The target is the archaeal ribosome-associated translation inhibitor RaiA.

Target sequence: MEEESRKLGGNIELSGFRDIDSSSMIVLKKIIGNHARRISELAKKMENLHIILKPIHQREKSEKYEVHAKVLDGGKVYASEAVDRNLFVAIDDVLKRVQREME

Starting nanobody, numbered sequentially: QVQLVESGGGLVQAGGSLRLSCAASGFPVSSFINGWYRQAPGKQRELVAAILIDGRTYYADFVKGRFTISRGNAKNTVYLQMNSLSVEDTAVYYCATYEVNEDDDDAIEYWGQGTQVTVSS

Co-folded model of the target and the binder:
Amino acid sequence: MEEESRKLGGNIELSGFRDIDSSSMIVLKKIIGNHARRISELAKKMENLHIILKPIHQREKSEKYEVHAKVLDGGKVYASEAVDRNLFVAIDDVLKRVQREME
Amino acid sequence: QVQLVESGGGLVQAGGSLRLSCAASGFPVSSFINGWYRQAPGKQRELVAAILIDGRTYYADFVKGRFTISRGNAKNTVYLQMNSLSVEDTAVYYCATYEVNEDDDDAIEYWGQGTQVTVSS
Repeated sequence: MEEESRKLGGNIELSGFRDIDSSSMIVLKKIIGNHARRISELAKKMENLHIILKPIHQREKSEKYEVHAKVLDGGKVYASEAVDRNLFVAIDDVLKRVQREME
Repeated sequence: QVQLVESGGGLVQAGGSLRLSCAASGFPVSSFINGWYRQAPGKQRELVAAILIDGRTYYADFVKGRFTISRGNAKNTVYLQMNSLSVEDTAVYYCATYEVNEDDDDAIEYWGQGTQVTVSS
């Protein structure tokens, strides 16, 4: 199964966002950009920030979103997960959690 | 052609409330993504809240239930209701709107001039 991967610049990669509407993507990019600046300040040499939306709940209107974040920083990997009914909250949470791992 | 004008800022005591307005002209606010940003002295501009065309909302972590973004269709205006204000909310607040192009991931951004919010202790 090929998952669509999308690069946003600044070494940021998104996977699993294929079905997310354009309006949501605009807001998500703003949230991610704000966090990416903070992550870059924490990192020694940020090589990649990868954000993965897990393909769950295609059934039921369980709007629960599970997202994972991974930061590759000078050969070190930091990872986090978050779940929320609101995609924007889940993204905000997962990125805050990975930042805490890097502190 | 597109114009955004913020109002409602000012000086308020900690614990108080303000309602910011962003009057739009040139197109209906309900057809675009709308956002409020703020910039405190010496800091980068940061997203405070956003409302999507379908009404879904986002609030930055620091908001934590104190602010509410909404639209007034009759007045073609986007609002930010700010309650329980603290000195840390002192900033210039900017209204933004984003025109989505279905063929393009990049939105066209329109910005207001900003309105000052100052919270005194």

All structures and binding effects here are computed, not measured, and may be mistaken.

## Mutant 1

What do A50F in CDR2 and Y98K in CDR3 do to the starting nanobody, our first template?

Result: Predicted binding is reduced. In the template, A50 rests against target V27, and Y98 against target I26 and K30. The mutant cannot be placed reliably. Crowding at V27 or repulsion from K30 could be responsible.

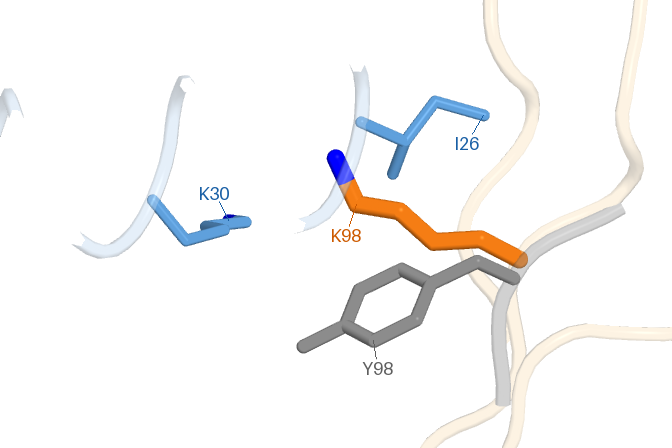
Y98K beside target I26 and K30, with the old side chain gray, the new orange and target residues blue. Only one of the repeated predictions is pictured each time, with dashes for its possible hydrogen bonds; the text goes by what most predictions agree on, which may be fewer bonds.

## Mutant 2

How does Y58V in CDR2 fare?

Result: The modelled interaction gets weaker. Y58 lies against the hydrophobic target residues I31 and F88. Valine's contacts are uncertain, but it may be too short to cover this patch.

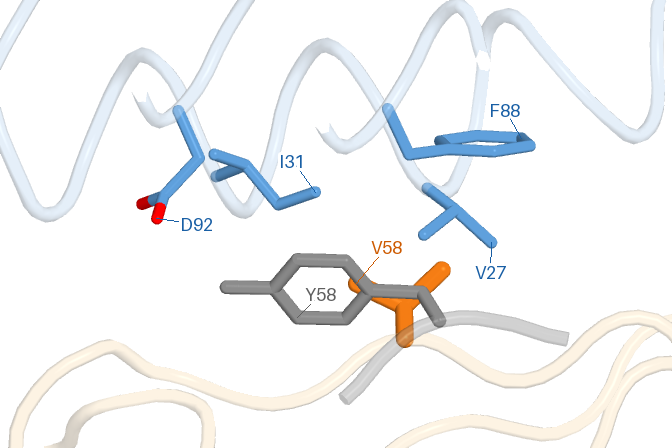
Y58V with target V27, I31, F88 and D92.

## Mutant 3

What follows from R56F in CDR2?

Result: Predicted binding is reduced. R56 forms a salt bridge with target D21 and a hydrogen bond with target S24. Phenylalanine can make neither, and its rigid ring may offer little in exchange, though no dependable pose confirms this.

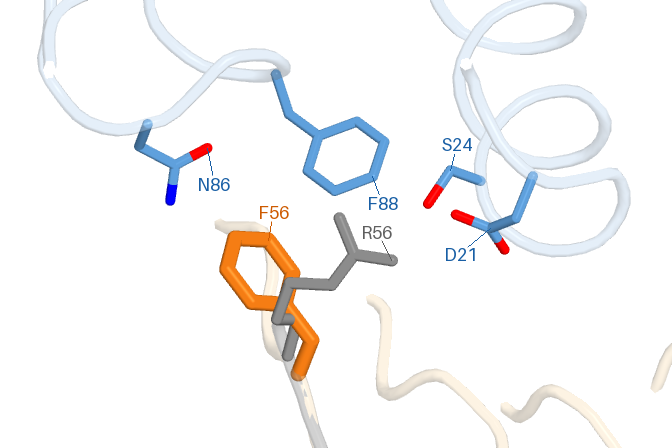
R56F with target D21, S24, N86 and F88.

## Mutant 4

What if CDR2 receives T57N and Y58K?

Result: The mutant is inferior by the score, and its placement is unclear. T57 hydrogen-bonds to target N86 through the backbone, which asparagine could also do. Suspicion therefore falls more on lysine, which brings charge to target I31 and F88.

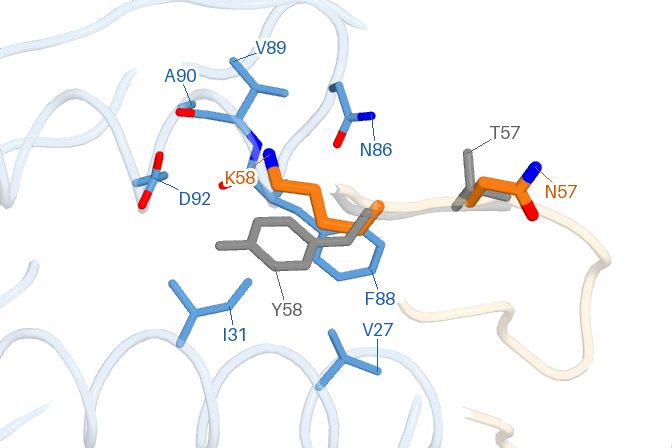
T57N and Y58K overlaid on the template's pose, near target I31, N86 and F88.

## Mutant 5

How do Y58I and Y98E behave together?

Result: The modelled interaction weakens. One edit removes the ring against target I31 and F88, the other the ring against target I26 and K30. No reliable structure emerges, and this pair alone cannot show which matters.

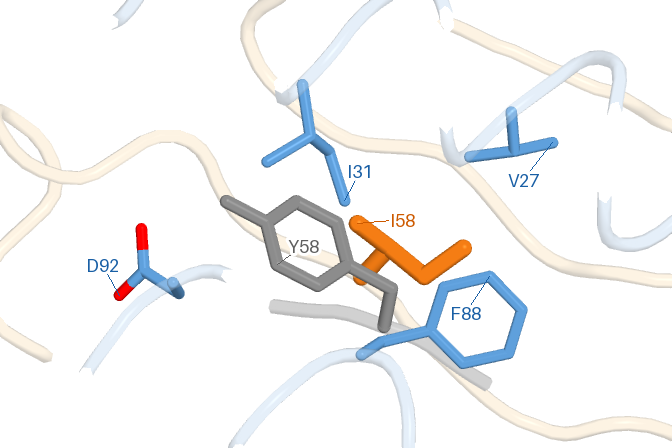
Y58I with target V27, I31, F88 and D92.

## Mutant 6

What comes of I53R in CDR2 with A107G in CDR3?

Result: Predicted binding is essentially unchanged, so the template stays. R53 hydrogen-bonds to target S23, which I53 only grazes. However, glycine gives up most of A107's contact with target I26, and binder T57 loses its backbone bond to target N86. The gain and losses may cancel.

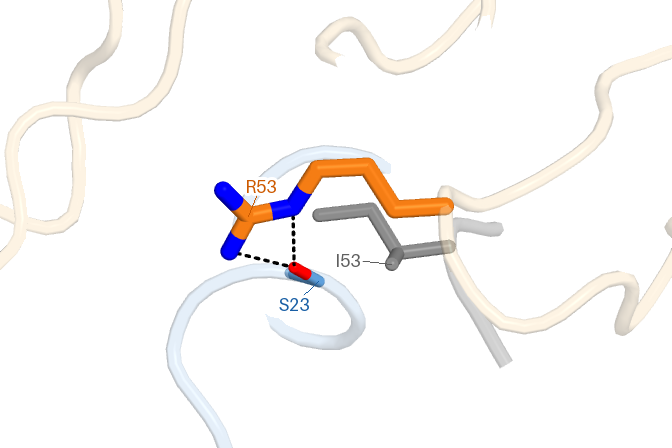
I53R beside target S23.

## Mutant 7

What is the effect of Y58R plus Y98F?

Result: Predicted binding is reduced. Phenylalanine keeps a ring for target I26 and K30, whereas arginine puts charge by target I31 and F88. Y58R seems the likelier cause, although the mutant's contacts are unresolved.

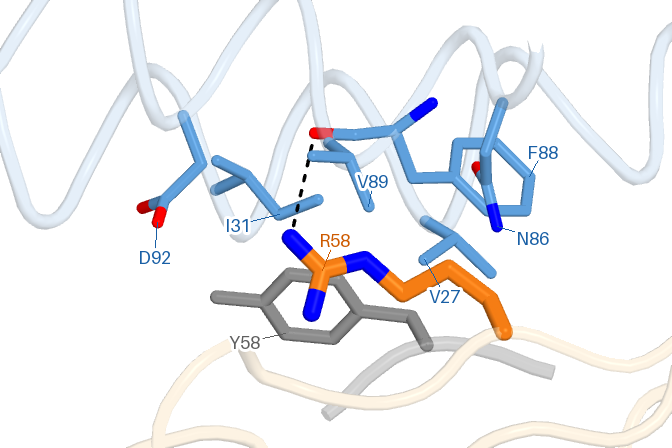
Y58R with target V27, I31, F88 and D92.

## Mutant 8

What does Y58I do alone?

Result: It is inferior to the template by the score. The pose is uncertain, but together with Y58V this suggests that hydrophobicity is not enough: target I31 and F88 may prefer a broad ring to a branched side chain.

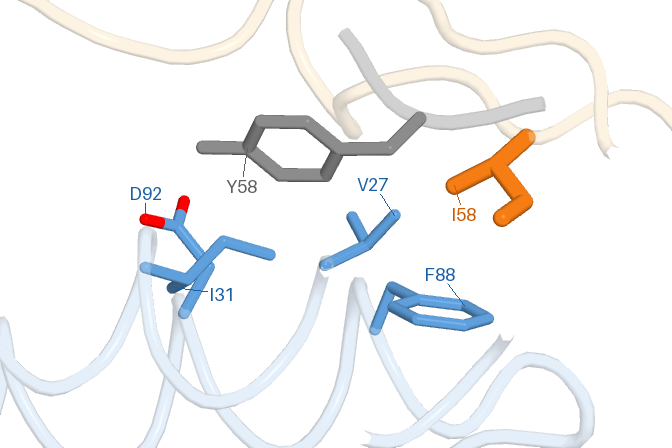
Y58I near target V27, I31, F88 and D92.

## Mutant 9

How about I33P in CDR1 with I53S in CDR2?

Result: The modelled interaction gets weaker. I33 sits against target S23 and I26, while I53 only brushes S23. Proline might sacrifice that packing or distort the backbone, but there is no trustworthy pose to check.

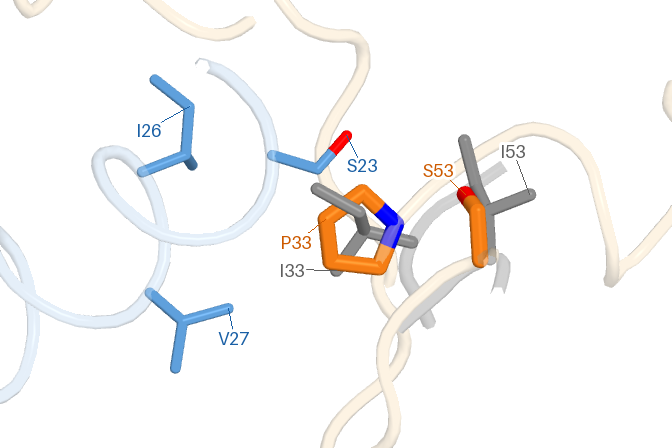
I33P and I53S with target S23, I26 and V27.

## Mutant 10

What happens when R56K accompanies Y58I?

Result: Predicted binding is reduced. Lysine retains a positive charge for target D21, though its actual contacts are unknown. Y58I, which removes the ring from target I31 and F88, is unfavorable alone and could account for the result.

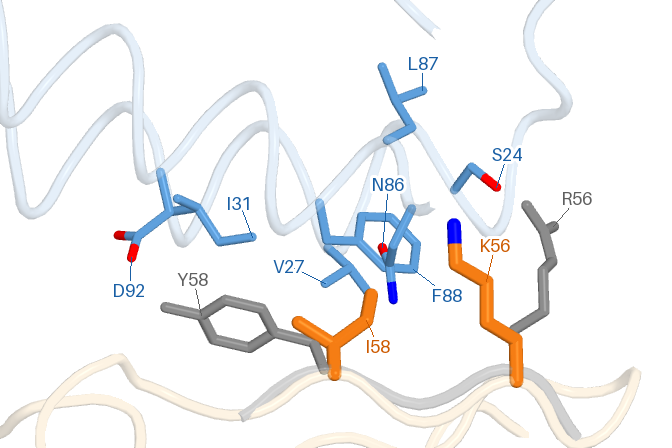
R56K and Y58I overlaid on the template's pose, near target S24, I31 and F88.

## Mutant 11

How does R56Y fare with A107S?

Result: By the score, this mutant is inferior. Tyrosine cannot reproduce R56's salt bridge with target D21, and serine adds polarity where A107 meets target I26. Either could matter, and the arrangement is too uncertain to say which.

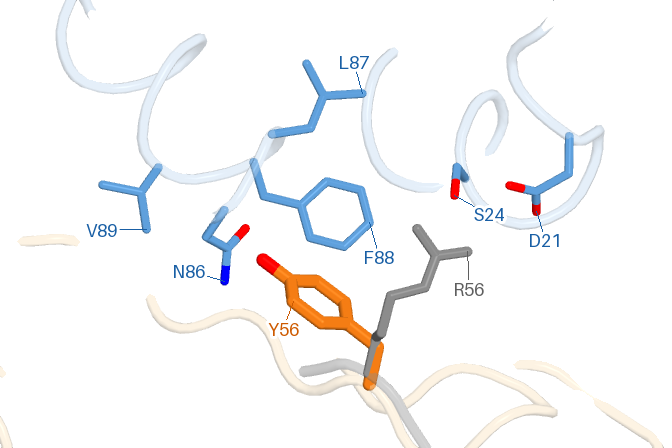
R56Y overlaid on the template's pose, near target D21, S24, N86 and F88.

## Mutant 12

What do L52V and I53P do in CDR2?

Result: Predicted binding is improved, and this mutant becomes the template. V52 keeps L52's contacts with target S23 and F88 but drops those with S24 and V27. P53, like isoleucine, only skims S23. Elsewhere, binder Y58 gains a hydrogen bond to target D92, and binder V100 meets target S22. A smaller side chain and a stiffer loop may let the nanobody settle differently, but neither edit is tested alone.

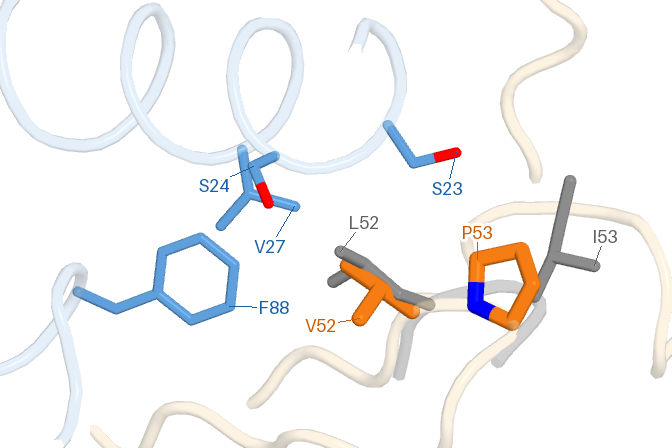
L52V and I53P with target S23, S24, V27 and F88.

## Mutant 13

How does this template respond to T57D and Y58R?

Result: The modelled interaction gets much weaker, with no clear pose. The edits remove the tyrosine that contacts target I31, F88 and D92, and add an acid where the backbone bonds to target N86. Arginine could in principle pair with D92, but that apparently does not compensate.

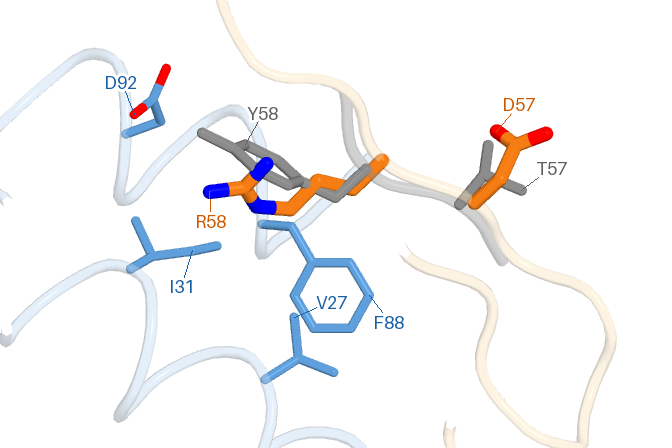
T57D and Y58R overlaid on the template's pose, near target I31, F88 and D92.

## Mutant 14

What does Y98E do by itself?

Result: The mutant is superior by the score and becomes the template. Y98's packing against target I26 and K30 gives way to a salt bridge between E98 and K30, and binder D104 gains one with target K29. Negative charge appears to suit these lysines. In hindsight, Y58I probably explains mutant 5, although the template differs.

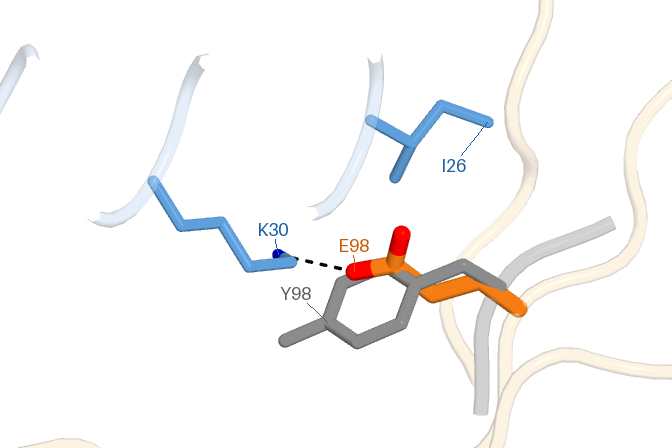
Y98E beside target I26 and K30.

## Mutant 15

What about V100L and E102D in CDR3?

Result: Predicted binding is about the same, and neither edit is kept. L100 reaches target S22 while retaining V100's contact with target I26. The shorter D102 loses E102's faint touch on S22, and the bridge from binder D104 to target K29 disappears, perhaps offsetting the added packing.

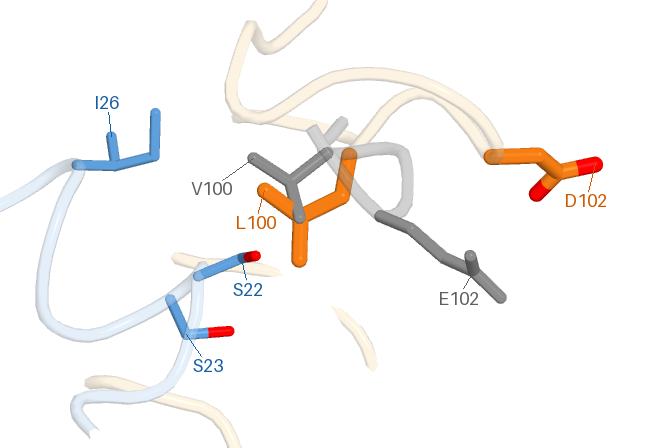
V100L and E102D with target S22, S23 and I26.

## Mutant 16

What follows from R56M and T57V in CDR2?

Result: Predicted binding is greatly improved, and both edits are kept. M56 trades arginine's polar bonds with target D21 and S24 for packing against target N86 and F88. V57 preserves the backbone bond to N86, and binder P53 now rests on target S23.

There are costs: binder Y58 loses its hydrogen bond to target D92, binder D104 loses its bridge to target K29, and binder D54 and D61 lie near the like charges of target D21 and D92, respectively. Flexible methionine may outweigh these by fitting where aromatic rings do not, but its contribution cannot be separated from valine's.

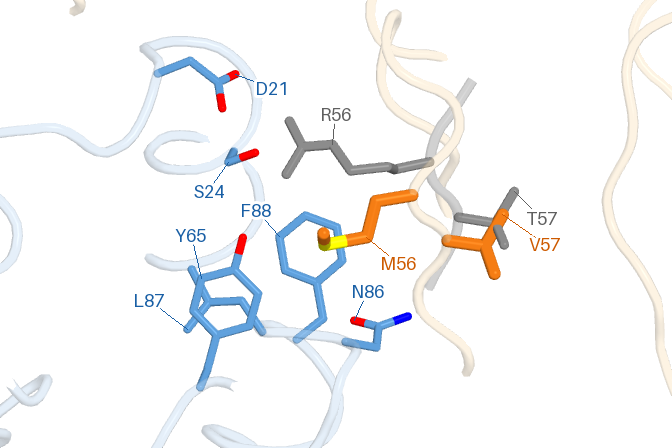
R56M and T57V with target D21, S24, N86 and F88.

## What the predictions favor

Mutant 16 is the best design overall, carrying L52V, I53P, R56M, T57V and Y98E. Its predicted binding is far stronger than the starting nanobody's, and its interface is modelled with moderate confidence.

Final sequence: QVQLVESGGGLVQAGGSLRLSCAASGFPVSSFINGWYRQAPGKQRELVAAIVPDGMVYYADFVKGRFTISRGNAKNTVYLQMNSLSVEDTAVYYCATEEVNEDDDDAIEYWGQGTQVTVSS

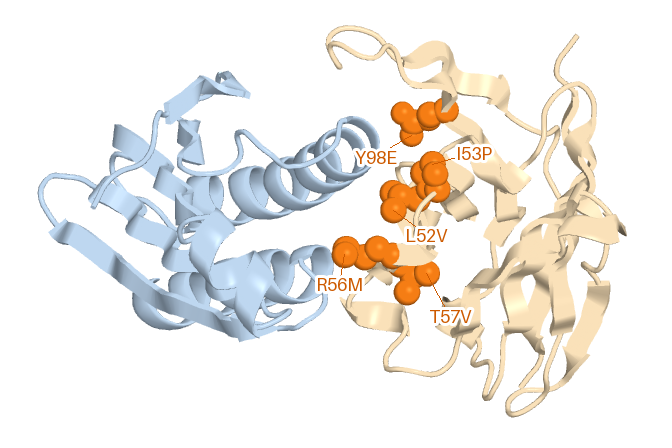
The final complex, with the target pale blue, the binder pale orange and side chains that differ from the start as orange spheres.

The predictions favor a largely nonpolar CDR2 surface around target F88. It combines tyrosine at binder position 58, also covering target I31, with compact V52 and P53, flexible M56, and V57, whose backbone bonds to target N86. Nonpolar binder residues I33, A50 and V100 cover the target helix around S23, I26 and V27. Acidic side chains suit the target's lysines, with binder E98 and E109 facing K30 and binder D61 facing K96.

Avoid valine or isoleucine at binder position 58, and phenylalanine at 56. Positive charge at 58 or 98, tyrosine at 56, phenylalanine at 50 and proline at 33 also look unfavorable, though that evidence comes only from paired edits.